User: What chemical problem does a binder face on this STAS domain-containing protein from Nonlabens? The design is a 79-residue minibinder.

Target: MALEIKNIEGVICIKGEVTTNRLTELKNYFTAALKFENRLVVNVCQVGHGQASLLFLLQQIKDSLSIDRSLIFFGSPDRNVKQLLKEINSPANYYQAA

Starting binder: VEREEVANERIRLPDGRTIRVVAVRVRRRGRTILTTEAVVEDPDGDPLQFFILVRGVRSDREVRRAIERILSLALAAVQ

Modelled complex:
């Protein structure tokens, strides 16, 4: 199945399934995209398999960013992804806050 | 609604894959958007598709920059 990365006015929508090889490609993509834009907004609602791995990658990239850059990401994860995110992130974590 | 294809290029990578880049300018009621698409075609695997939409792209220089951007992103992803 093809993996689609759609950027509409700085909002990036990822669609498809995220295998291990795709996760590496997405990491390289986001790293490069942050060289063109100070702010990325990533919507992972249309990711099927591998959404949790992608959310974890996005958090790792966000944590490594300099002060003048931002990465905002969000989705409508099913209950398993929501449960996982609660366990990884403390109560002060806000996905949709800028 | 007016649509104009402003680029359609194919670039062969050293590993045998290709990147196809297509850019389309869309004009309606005085507003202009540019859509760019890059597809990494792999004869042995699934494609990787990129789409970027940019509003207000009116000059050939801006079109060229948008094409260079999506190509750079596709190249970075597959390295």
């Amino acid at each position: 199945m093809a993996l689609e990365i759609k950027n509409i006015e700085g909002v990036i929508c990822i669609k498809g399934e995220v295998t291990t090889n795709r996760l590496t490609e997405l990491k390289n993509y986001f790293t490069a995209a942050l060289k063109f834009e100070n702010r990325l907004v990533v919507n992972v609602c249309q990711v099927g398999h591998g959404q949790a791995s992608l959310l974890f990658l996005l958090q790792q990239i966000k944590d490594s960013l300099s002060i003048d850059r931002s990465l905002i990401f969000f989705g409508s994860p099913d209950r398993n992804v929501k449960q996982l995110l609660k366990e990884i992130n403390s109560p002060a974590n806000y996905y949709q806050a800028a | 609604v007016e649509r104009e294809e402003v680029a359609n290029e194919r670039i062969r990578l050293p590993d045998g894959r290709t990147i196809r880049v297509v850019a389309v300018r869309v004009r309606r009621r005085g507003r202009t958007i540019l859509t760019t698409e890059a597809v990494v075609e792999d004869p042995d695997g699934d494609p990787l598709q990129f789409f970027i939409l940019v509003r207000g792209v009116r000059s050939d220089r801006e079109v060229r920059r948008a094409i260079e951007r999506i190509l750079s992103l596709a190249l970075a992803a597959v390295q």

Expert: It has to satisfy an exposed strand edge, which offers backbone hydrogen bonds, while also covering the neighboring helical face. The target's strand runs from L3 to I8, followed by acidic E9, and the helical face presents Y29, A32, A33 and F36. The starting binder pairs its fourth strand with that edge and lays its helix across that face. All structures and effects on binding here are computed estimates, not measurements.

User: Classify the binder's A77S variant as predicted to enhance, reduce or preserve affinity.

Expert: Predicted to reduce it sharply. A77, in the binder's helix, rests against the target's Y29. The serine variant has no reliable predicted placement, so its contacts are unknown. Serine is more polar and less helix-friendly, which may suit this spot poorly. The starting sequence remains the working design.

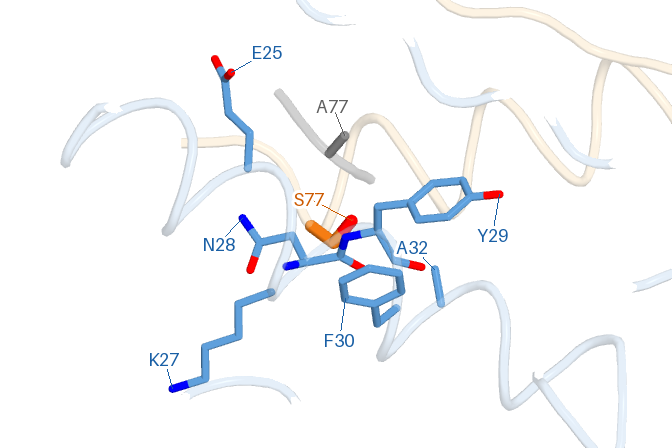
A77S laid onto the earlier design's pose near target N28 and Y29, with the old side chain gray, the new one orange and target residues blue. Each close-up shows one of several predicted models, with close polar atoms joined by dashes; the discussion ignores those that don't recur across predictions.

User: Assume Q49K is introduced. Is binding predicted to drop?

Expert: No, it's predicted to rise. On the binder's pairing strand, Q49 makes backbone hydrogen bonds to target L3 and I5. Lysine keeps these and also lies against A2 and E4, while binder F51 loses touch with E4. The added side-chain packing plausibly explains the gain, as no salt bridge appears. This becomes the working design.

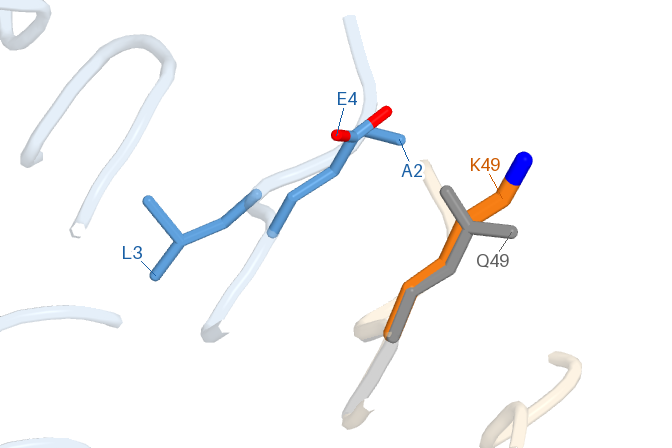
Q49K with target A2, L3 and E4.

User: Does L73P strengthen predicted binding?

Expert: No, it gets far weaker. L73, in the binder's helix, covers target Y29, A32 and A33. Proline touches these and F36, but binder L53 loses its contact with I8 and its backbone bond to E9. Proline lacks the amide hydrogen a helix needs, so it probably distorts the helix and shifts the fit.

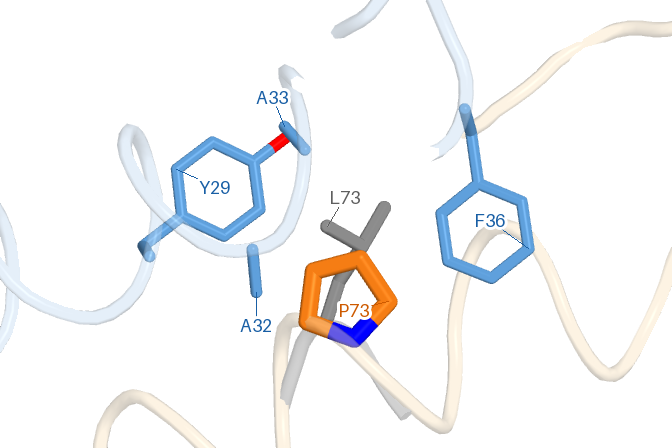
L73P with target Y29, A32, A33 and F36, the old binder laid onto the new pose.

User: How would you classify P47R/K49E/L53R for predicted affinity?

Expert: Strongly affinity-reducing. In the binder's loop, R47 adds a backbone bond to target M1, but D46 loses its bond to R22. On the strand, E49 gives up lysine's packing and brings a negative charge near target E4, while R53 loses leucine's contacts with I8 and E9. Repulsion is a reasonable suspect, though no single mutation can be blamed.

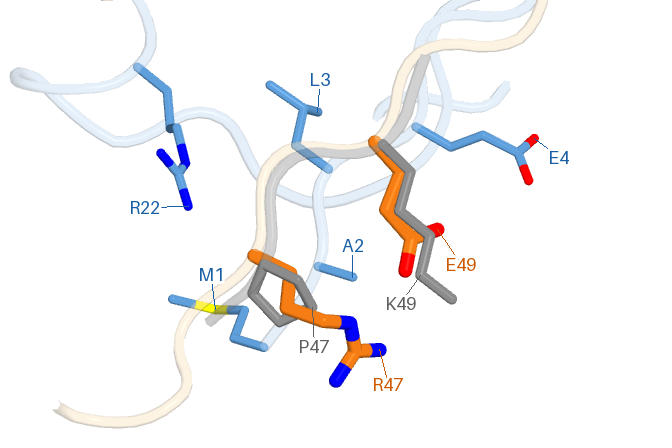
K49E and P47R with target M1, A2, L3, E4 and R22.

User: Suppose G45R is introduced. Should binding drop?

Expert: No, it's predicted to improve. G45, in the loop before the binder's pairing strand, has no consistent contact with the target, and arginine only grazes N21. That hardly explains the gain; replacing flexible glycine might steady the loop. R45 joins K49 in the working design.

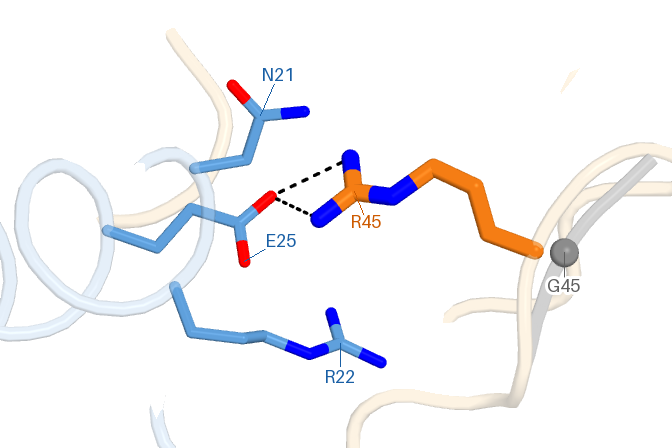
G45R with target N21, R22 and E25.

User: Does R55K strengthen binding?

Expert: No, predicted binding stays about the same. R55, further along the binder's pairing strand, lies against target E9 and forms a salt bridge with it. Lysine does both, suggesting that either long, positive side chain serves. The working design keeps arginine.

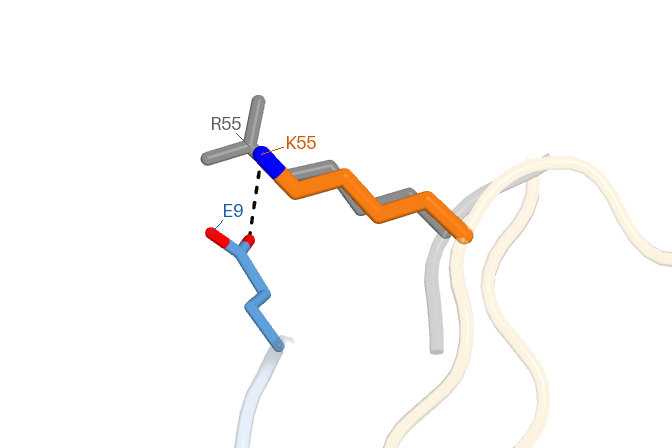
R55K with target E9.

User: Classify R55H: enhancing, reducing or neutral?

Expert: Affinity-reducing, in the prediction. Histidine still touches target E9, but a hydrogen bond replaces the salt bridge. It is shorter and mostly uncharged at neutral pH, so together with the lysine result, this points to a positive charge within reach of E9 as the useful feature.

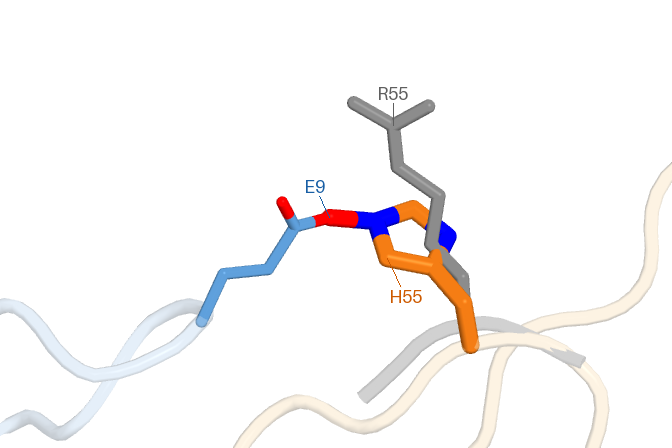
R55H with target E9.

User: Assume R45G/K49R/R55G is introduced. Is binding predicted to drop?

Expert: Yes, steeply. G45 gives up the light touch on target N21, R49 keeps E4 but loses A2, and G55 has no side chain to bridge to E9. Binder I52 also leaves N7, and L53 loses its backbone bond to E9. Losing the salt bridge and undoing G45R probably both cost something, but their shares can't be separated.

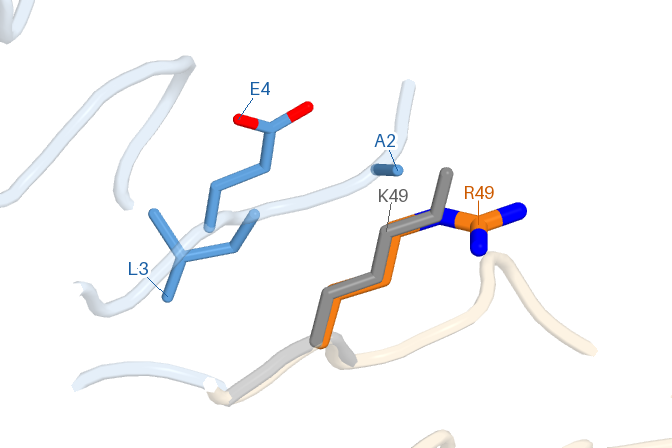
The K49R mutation of this variant, with target A2, L3 and E4.

User: Does P43E/R45G/K49R strengthen binding?

Expert: No, predicted binding is much weaker. Binder loop position 43 makes no lasting target contact as proline or glutamate. The contacts with target N21, A2 and N7 again disappear, this time with R55 intact. That casts suspicion on the shared R45G/K49R pair, although removing proline could also loosen the loop.

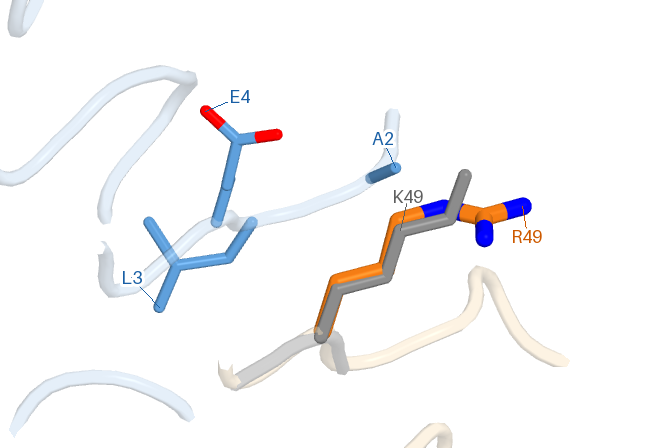
K49R in the variant that includes P43E, with target A2, L3 and E4.

User: Where does I52H fall on predicted affinity?

Expert: Neutral. On the binder's pairing strand, histidine sits against target N7 just as isoleucine does, so this contact seems not to require a hydrophobic side chain. Binder L53 loses its backbone bond to E9 without an evident penalty. I52 stays.

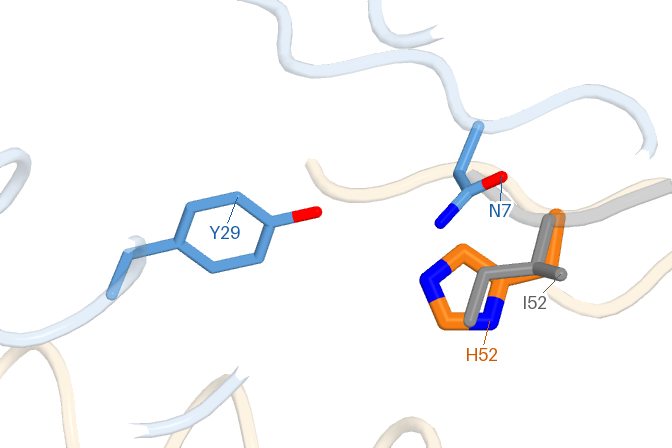
I52H with target N7 and Y29.

User: If A77L is introduced, is binding expected to drop?

Expert: Yes, it's predicted to fall a long way. In the working design, A77 touches target Y29 and its backbone bonds to N28. Leucine keeps Y29 and reaches E25, but the N28 bond goes, along with binder contacts from P47 to R22, L48 to E25 and K49 to A2. The extra bulk may push the partners out of position. Given the serine result, this site seems to need something both small and nonpolar.

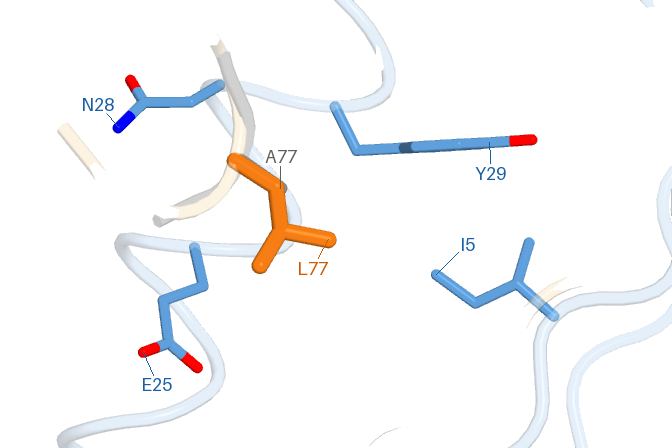
A77L with target I5, E25, N28 and Y29.

User: Does F51Y strengthen binding?

Expert: No, the prediction is roughly unchanged. Either ring lies along target K6, and the binder's backbone still bonds to I5 and N7. The added hydroxyl finds no partner on the target, which may be why it brings nothing. F51 stays.

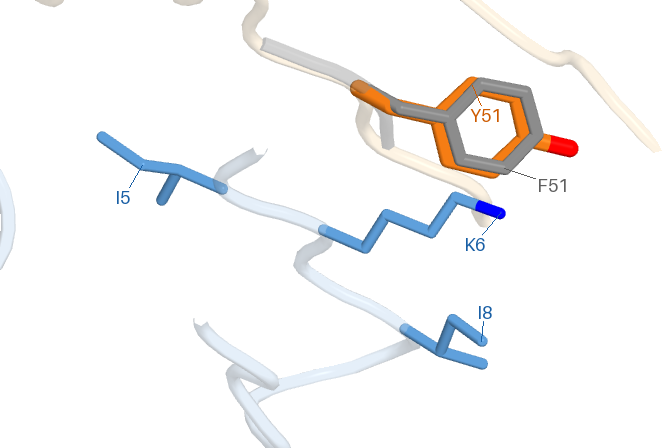
F51Y with target I5, K6 and I8.

User: Classify R69W by its predicted effect on affinity.

Expert: Neutral. From the binder's helix, R69 touches target F36 and forms a salt bridge with E37. Tryptophan gives up the bridge and lies against both residues. Its broad ring may compensate, or this bridge may simply matter little. R69 stays.

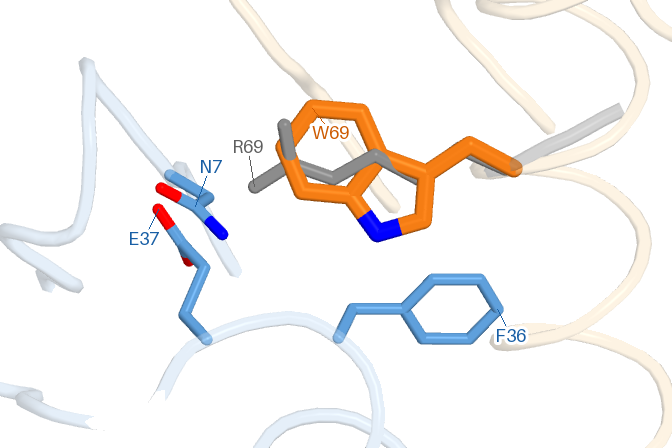
R69W with target N7, F36 and E37.

User: Assume F50L/F51H/Q79D is introduced. Is binding predicted to drop?

Expert: No, it's predicted to stay level. On the binder's strand, L50 keeps phenylalanine's contacts with target I5 and Y29, and H51 keeps the backbone pairing and the K6 contact. The terminal residue only brushes N28 either way, and binder L48 trades E25 for I5. Phenylalanine seems dispensable at 50 and 51, though offsetting effects are possible. None of these mutations is carried forward.

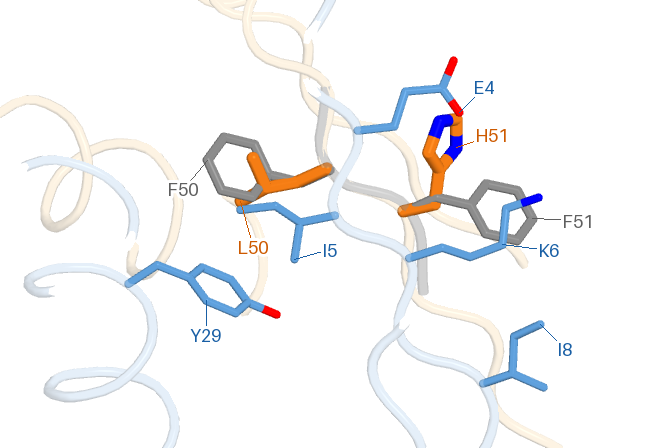
F51H and F50L with target E4, I5, K6, I8 and Y29.

User: Does K49I/F50I/L53K strengthen binding?

Expert: Yes, it strengthens predicted binding. I49 keeps the contacts with target A2 and E4, so a positive charge appears unnecessary there. I50 still meets I5 and Y29, and K53 keeps the backbone bonds to N7 and E9 while reaching I8, which L53 no longer touches in the working design. Binder F51 also gains I8, L48 moves from E25 to I5, and A77 loses N28 and Y29.

Isoleucine's branched side chain favors strands, so the pairing may be firmer, but no mutation can be credited alone. This becomes the working design.

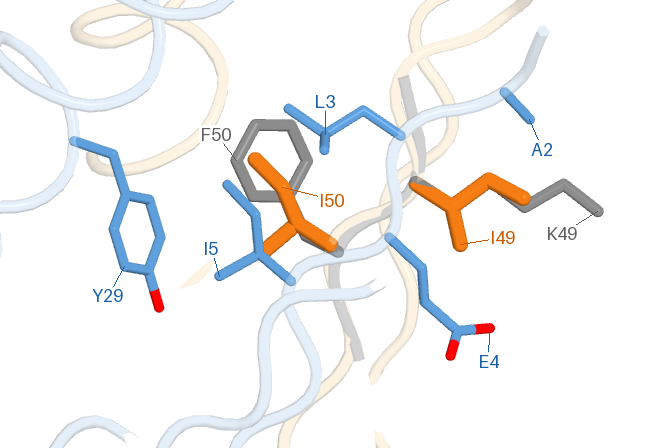
K49I and F50I with target A2, L3, E4, I5 and Y29.

User: Is A76S predicted to be enhancing, reducing or neutral?

Expert: Neutral. This position in the binder's helix only skims target N28 and A32 as either residue, although A77 regains its contact with Y29. Such a peripheral site presumably has room for a hydroxyl. A76 stays.

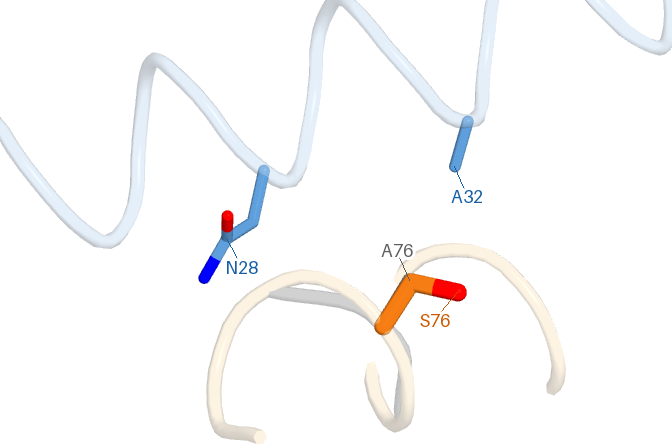
A76S with target N28 and A32.

User: Which design comes out best overall?

Expert: The one carrying G45R/Q49I/F50I/L53K relative to the start. It is predicted to bind far better than the starting design, with a confidently modelled interface.

Final binder: VEREEVANERIRLPDGRTIRVVAVRVRRRGRTILTTEAVVEDPDRDPLIIFIKVRGVRSDREVRRAIERILSLALAAVQ

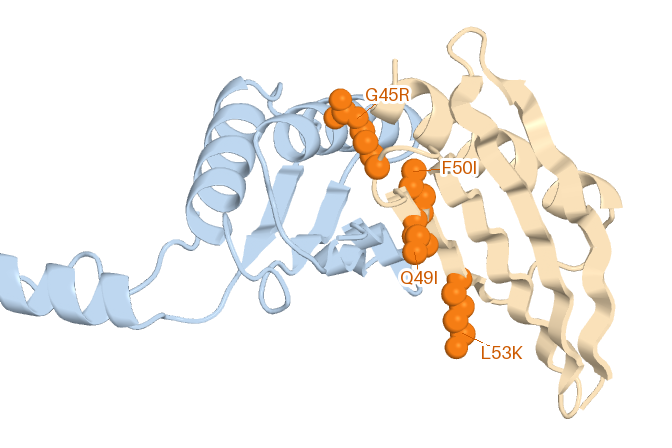
The whole final complex, with the target pale blue, the binder pale orange and side chains that differ from the start as orange spheres.

User: What does this target want from a binder?

Expert: The predictions favor a strand whose backbone, at binder positions 47, 49, 51 and 53, pairs with target L3, I5, N7 and E9, while binder D46 holds M1 and R22. Position 49 does well with a side chain that covers A2 and E4, such as lysine or isoleucine. Hydrophobic residues at 48 and 50 cover L3, I5 and Y29, and the best combination has isoleucines at 49 and 50 with lysine at 53. Position 55 needs arginine or lysine for E9, and arginine beats glycine at 45 for unclear reasons.

On the binder's helix, the predictions favor leucine at 73 over target Y29, A32, A33 and F36, and alanine at 77. Positions 51, 52, 69 and 76 accept the substitutions tried. Avoid proline at 73, polarity or bulk at 77, and loss of the positive charge at 55. An acid facing E4 and arginine at 49 also look risky, though both appear only alongside other mutations.